Substitutions in a minibinder against phosphopantetheine adenylyltransferase

A methionine on a β-strand marked the site modelled on phosphopantetheine adenylyltransferase from Moorella thermoacetica, an enzyme of coenzyme A biosynthesis. Variants of an 82-residue minibinder were compared at this site. All structures and effects on binding described here were computed, not measured.

Target sequence: MKVAVYPGTFDPITNGHLDIIRRAVSIFDRVVVGVAADNYKKTLFSLEERVELVRTVTRDIPGVTVKSFSGLLVDFARREEAVAIVRGLRAVSDFEYEFQMSIMNKKLASDLETVFLMTATEYSFLSSSIIRQAASLGGCIHGLVPPEVERVLLKRYGFL

Starting binder sequence: HIPYRFRTRLNEEFLKELRDFLLRAFRRAERRGLPVNFAQMLNFEGDDVIVVVLYESPDREEFLRAYRRFLKRYGISFEIVR

Predicted structure:
Amino acid sequence: MKVAVYPGTFDPITNGHLDIIRRAVSIFDRVVVGVAADNYKKTLFSLEERVELVRTVTRDIPGVTVKSFSGLLVDFARREEAVAIVRGLRAVSDFEYEFQMSIMNKKLASDLETVFLMTATEYSFLSSSIIRQAASLGGCIHGLVPPEVERVLLKRYGFL
Amino acid sequence: HIPYRFRTRLNEEFLKELRDFLLRAFRRAERRGLPVNFAQMLNFEGDDVIVVVLYESPDREEFLRAYRRFLKRYGISFEIVR
């Protein structure tokens, strides 16, 4: 059984994240979506809210489990008995950051590999921060996030 | 899945160029309406990196020809691993 972890803040989860999750379960037998508890920036949603949103939108995807974690990503991956960390590659380059993180993770856990997956081009510019910004201004986010996430964002900002 | 594996000296500029090549291949398949999925695995070993690519699409043969040409510019050949 091949297990991978897919870490992120997910504040909130987007259709770009969901696309990566769907691609990951085609490669690995189980994907643990790891919602990071340790954030350098204030989040819009609480840890519990972020975990529940991810669970809700992935409930119909076989082989997905959702857990929160704190501390080092490699320690979380080891607890889950993962063979790989999944990262998404977007058209806008995050290469330097992802490369440095891959080197650091390897130094901390030599048997842990990083797997990069491409998201569909329609999500290449998509981030949680762009979604939060658009939603806060009453902009249309339909089709960029799962419907449940859209409803929660609209309610949070008083548009629903 | 058929992985394409090679080992090379760790080189950040090369890995960035490889990422850009793979992105272009993925987008080409998408523009043609082909189902496409790929994964890139990196395993760091001292001053070297082992790179494994999984590429799944009806245009696999076209991808492989382009991939060999790209890698040849760096003196790299890959092997098919099961």

In the starting model, that methionine, target M118, lay against binder L23, F26 and F38. The binder's first helix covered target F95 and F99, while its second strand paired with a target strand through backbone hydrogen bonds from binder Q40 and L42 to target F116 and T114. Each mutant was made from and compared with the reference, the best design up to that point, beginning with this one.

1. N37H ranked lower than the starting design, which remained the reference. Binder N37, in the second strand, had rested against target R23 and hydrogen-bonded to target S26. The mutant could not be placed reliably on the target, so its contacts were unknown. The bulkier imidazole ring may have fitted poorly where a small amide had met the target helix.

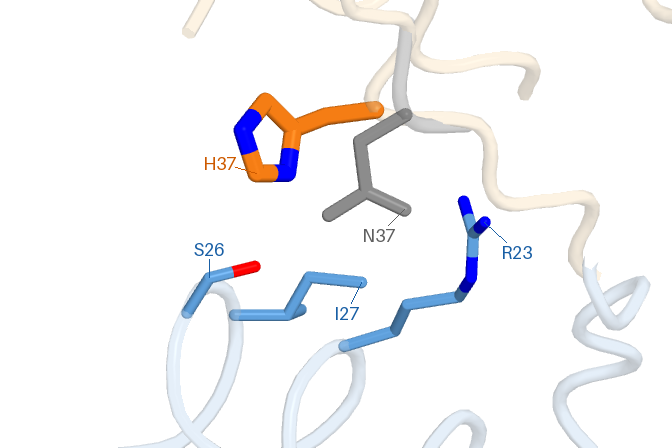
N37H beside target R23, S26 and I27, with the old side chain in gray, the new one in orange and target residues in blue. Throughout, dashed lines are the polar contacts of just the one model drawn; the discussion ignores those that don't recur across predictions.

2. The double mutant F26S/L42N ranked lower and was set aside. In the first helix, binder F26 had contacted target R23, M118, T119 and A120. In the second strand, binder L42 had lain against target F116 while its backbone bonded to target T114. No dependable binding arrangement emerged for the mutant. Making these hydrophobic side chains polar plausibly removed important packing, but the cost could not be divided between them.

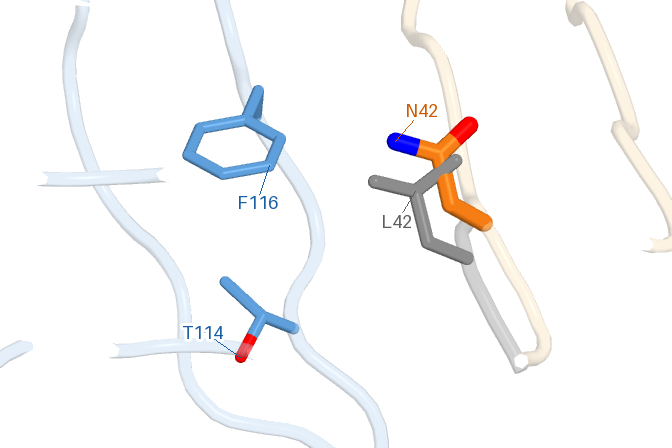
The L42N substitution, shown with target T114 and F116.

3. V52R ranked higher and became the reference. The valine, in the binder's third strand, had made no consistent contact with the target, whereas arginine formed a salt bridge with target E113. Binder L54 also came to rest against target I27. The long, positively charged side chain probably helped by reaching an acidic group beyond the range of valine.

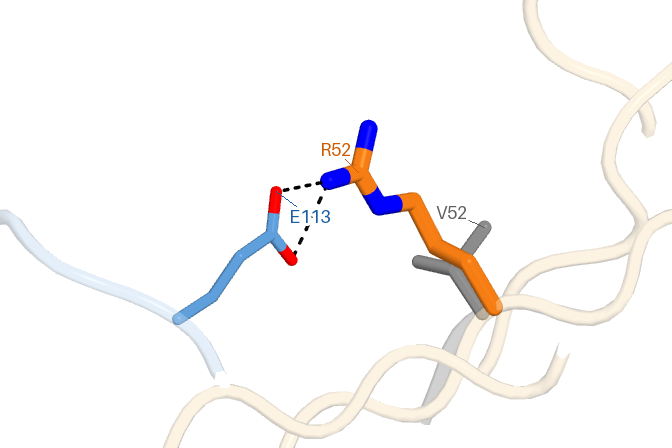
The V52R substitution, shown with target E113.

4. With P3Y, the design ranked far higher, and the substitution was carried forward. Proline in the binder's first strand had no persistent target contact, and tyrosine only grazed target I27. Elsewhere, relative to the reference, binder H1 gained a hydrogen bond to the backbone of target S26, binder E30 gained packing against target A120 and T121, and binder N37 lost its packing against target R23. The tyrosine's own contact did not explain so large a gain. Proline lacks a backbone NH and often suits strands poorly, so its removal may have improved the binder's local structure.

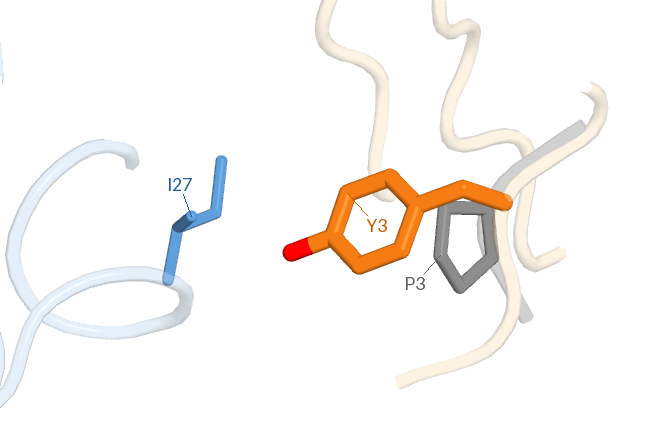
The P3Y substitution, shown with target I27.

5. F38V also ranked higher, giving a new reference. Both side chains at this second-strand position contacted target M118, but with valine the two residues also shared a backbone hydrogen bond. Binder H1 gained contact with target I27 and binder N37 regained target R23, while binder E30 lost its packing against target A120 and T121. Valine is compact and favors strand geometry, which may have let the neighboring strands fit together more easily.

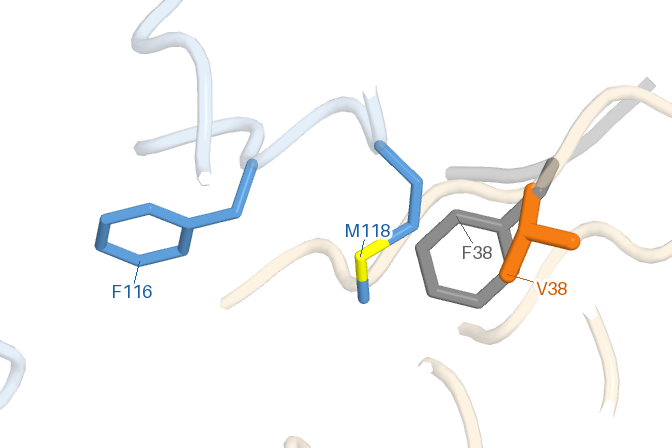
The F38V substitution, shown with target F116 and M118.

6. N43Y ranked about level with the reference and was not retained. Asparagine in the binder's second strand had hydrogen-bonded to target K106. Tyrosine instead bonded to the backbone of target S110 and lay along target D111, L112 and E113. The broader contact with this mostly polar patch apparently did no more than replace the interaction given up.

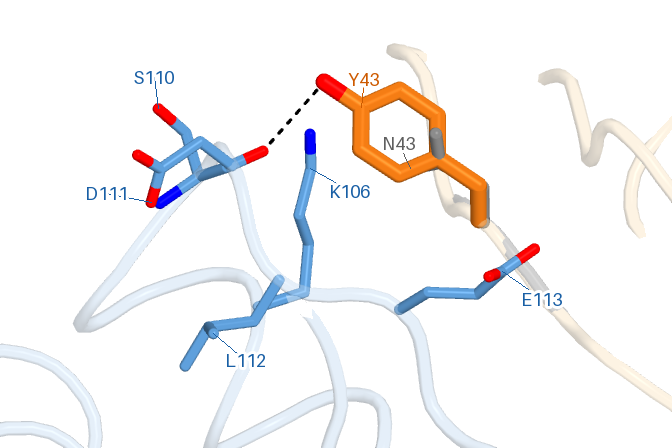
The N43Y substitution, shown with target K106, S110, D111, L112 and E113.

7. F26R ranked lower, so phenylalanine stayed. Its ring had fitted against target R23, M118, T119 and A120, and arginine exchanged that packing for hydrogen bonds to target T121 and the backbone of target M118 and T119. Polar groups must shed water to form such bonds, which can leave little net gain. Together with the earlier mutant containing serine here, the result suggested a preference for a large nonpolar side chain.

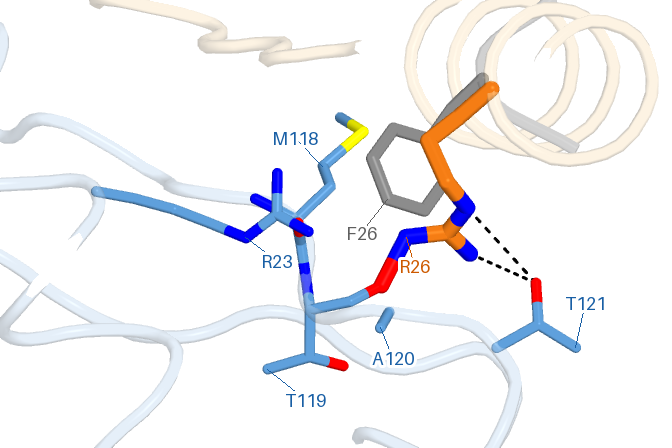
The F26R substitution, shown with target R23, M118, T119, A120 and T121.

8. The A39M mutant ranked lower and was dropped. Alanine in the binder's second strand had made only faint contact with target I27, V115, F116 and L117. Methionine pressed against target I27, F28, V115 and L117, and binder N43 gained contact with target E113. The added contacts did not account for the decline, although a long side chain may have crowded the space beside the paired strands.

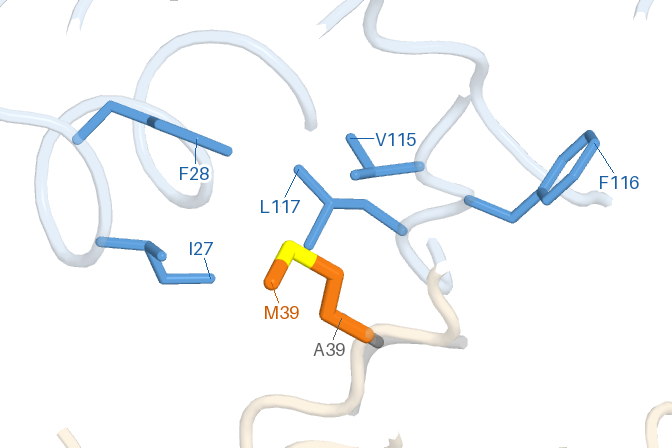
The A39M substitution, shown with target I27, F28, V115, F116 and L117.

9. R19E left the ranking essentially unchanged, and the reference stood. Both residues at this first-helix position lay against target L89 and F95. Binder E12 gained a hydrogen bond to target Q100 and no longer sat close to the like-charged target E96, while binder K16 gained contact with target V92 and E96. The backbone bond between binder V38 and target M118 was lost. Tolerance of a charge reversal suggested that position 19 contributed mainly through the hydrocarbon part of its side chain.

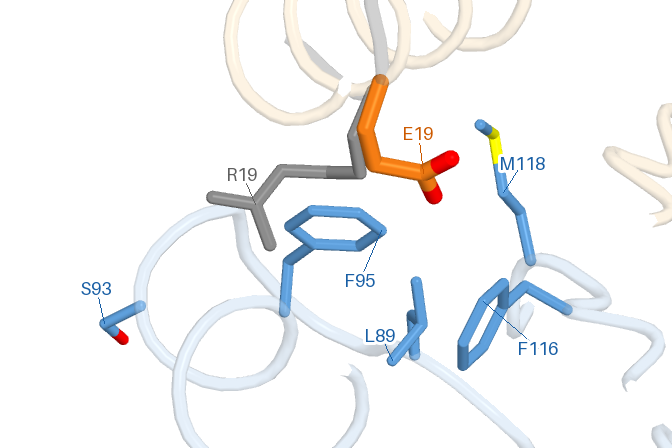
The R19E substitution, shown with target L89, S93, F95, F116 and M118.

10. L23M/N37L ranked about the same as the reference, and neither substitution was kept. Methionine at binder position 23 preserved the helix's contact with target M118. Leucine at position 37 still met target R23 and traded the hydrogen bond to target S26 for contact with target I27, which binder H1 no longer touched. That hydrogen bond therefore seemed replaceable, though opposing effects of the two substitutions could not be excluded.

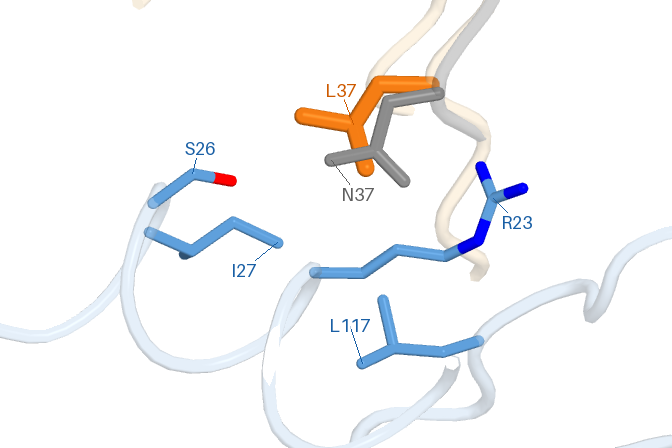
The N37L substitution, shown with target R23, S26, I27 and L117.

11. Q40M made no appreciable difference to the ranking and was not adopted. The backbone hydrogen bond from this second-strand position to target F116 persisted, and methionine added side-chain contact with target F95 and F116. Methionine generally sits well against aromatic rings, but here the backbone pairing, available to either residue, appeared to matter more.

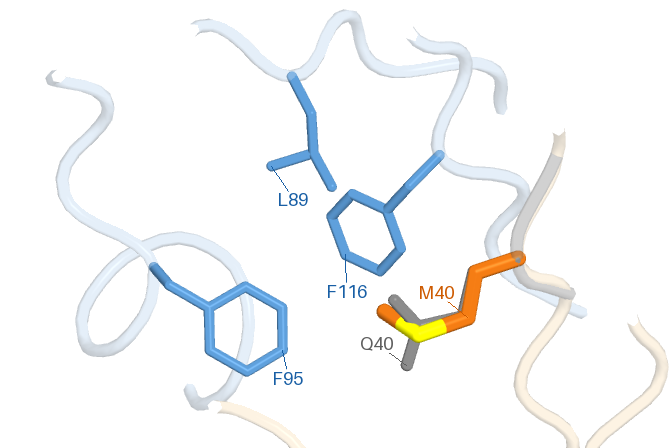
The Q40M substitution, shown with target L89, F95 and F116.

12. N37E ranked lower, leaving asparagine in place. Glutamate kept the contact with target R23 and formed a salt bridge to it, but lost the hydrogen bond to target S26. Binder K16 also gained a salt bridge to target E96. Since the leucine-containing mutant had lost the same hydrogen bond without penalty, a likelier explanation was the cost of partly burying a charge, which an ion pair does not always repay.

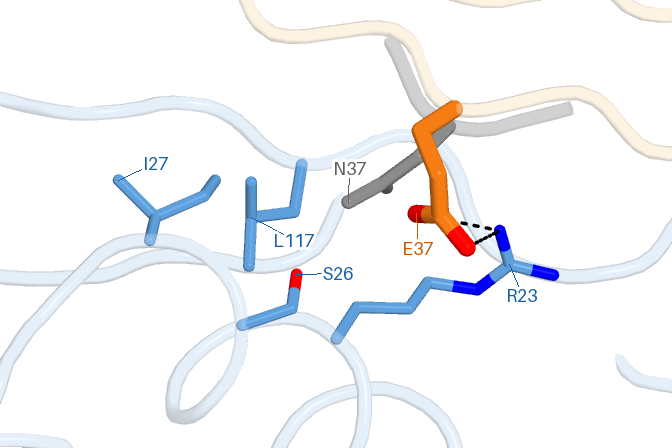
The N37E substitution, shown with target R23, S26, I27 and L117.

13. M41V ranked on a par with the reference, which was retained. Methionine in the binder's second strand had touched target I27, E113 and V115. The shorter valine reached only the latter two, while binder R19 gained contact with target M118. Reaching target I27 from this position appeared dispensable, or else valine's preference for strands offset the loss.

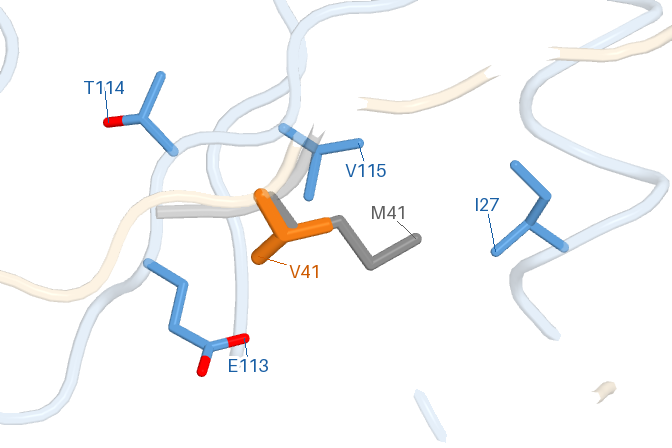
The M41V substitution, shown with target I27, E113, T114 and V115.

14. With E30T, the design ranked lower, and glutamate was kept. From the first helix, binder E30 had hydrogen-bonded to both the backbone and the side chain of target T121. Threonine made no lasting contact with the target. Although it too can form hydrogen bonds, it was probably too short to reach this loop.

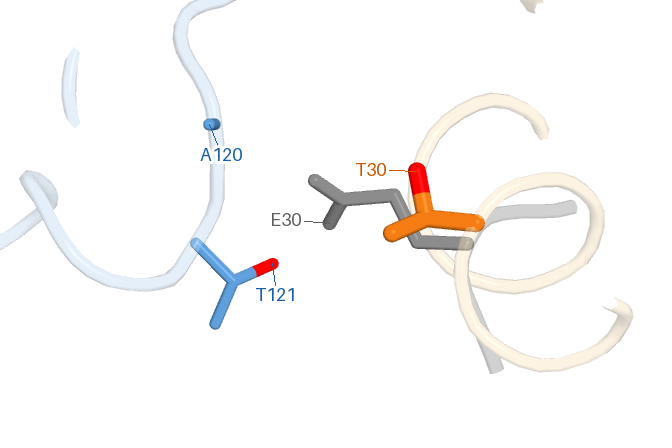
The E30T substitution, shown with target A120 and T121.

15. The R19M/R27K mutant ranked higher and became the reference. Binder M19 kept the arginine's contacts with target L89 and F95 and extended them to target F116 and M118. Farther along the helix, binder R27 had skimmed target A91, T121 and S124, and lysine brushed only T121. Binder K16 and D20 gained contact with target V92, and binder L23 with target A91, although the backbone bond from binder V38 to target M118 disappeared. A flexible, uncharged side chain at position 19 plausibly suited the hydrophobic patch, but this comparison alone could not separate the two substitutions.

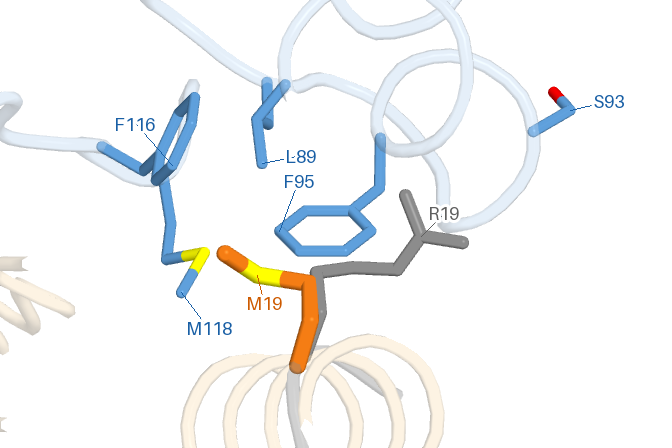
The R19M substitution, shown with target L89, S93, F95, F116 and M118.

16. K27R ranked about level with the reference, so lysine remained. In place of lysine's slight contact with target T121, the restored arginine hydrogen-bonded to the backbone of target R90. Because this mutant retained binder M19 and undid its companion substitution at no evident cost, it pointed to R19M as the source of the preceding gain.

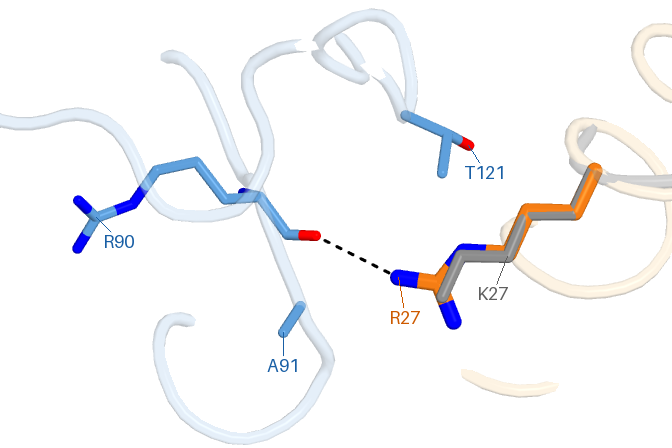
The K27R substitution, shown with target R90, A91 and T121.

17. H1L ranked neither clearly higher nor lower and was not carried forward. The binder's N-terminal histidine had touched target I27 and hydrogen-bonded to the backbone of target S26. Leucine kept only the contact with I27. A hydrogen bond at a chain end, where mobility is usually high, may have contributed little.

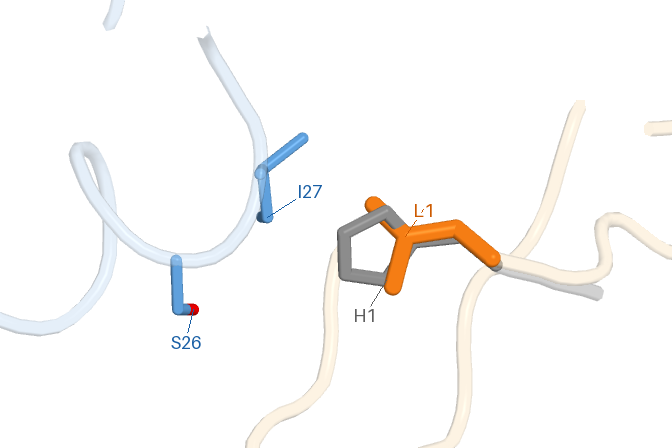
The H1L substitution, shown with target S26 and I27.

The best design overall was mutant 15, which carried P3Y/R19M/R27K/F38V/V52R relative to the start. It ranked far higher than the starting design, and its interface was predicted with confidence.

Final binder sequence: HIYYRFRTRLNEEFLKELMDFLLRAFKRAERRGLPVNVAQMLNFEGDDVIVRVLYESPDREEFLRAYRRFLKRYGISFEIVR

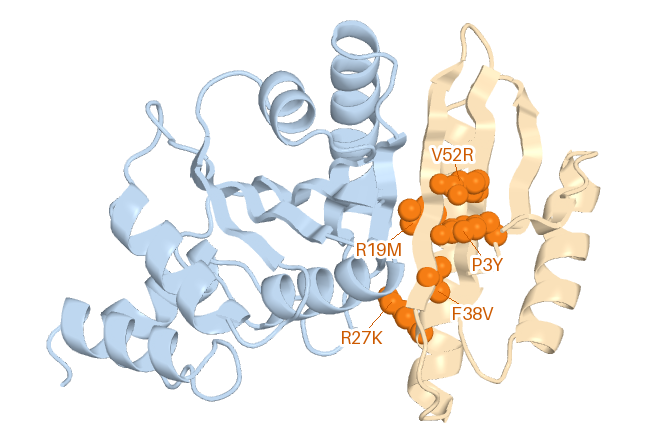
The whole final complex, with the target in pale blue, the binder in pale orange and side chains that differ from the start as orange spheres.

The predictions favored a binder that paired a strand with target T114 and F116, through the backbone at positions 42 and 40, and covered the adjoining hydrophobic surface with a helix. On that helix, they favored methionine at position 19 against target L89, F95, F116 and M118, an aromatic ring at 26 between target R23 and M118, and glutamate at 30 to reach target T121. Binder L10, L15 and F44 covered target F99, although these positions were never varied.

In the binder's strands, the predictions favored compact side chains at 38 and 39, arginine at 52 opposite target E113, and tyrosine over proline at 3. Position 37 accommodated asparagine or, in a double mutant, leucine, while positions 1, 27, 40, 41 and 43 tolerated the alternatives tried. The changes to avoid, as judged by predicted binding, were histidine or glutamate at 37, a bulky residue such as methionine at 39, a shorter side chain at 30, and polar replacements for F26, alone or together with L42. Extra contacts, even hydrogen bonds and salt bridges, did not by themselves ensure a higher rank.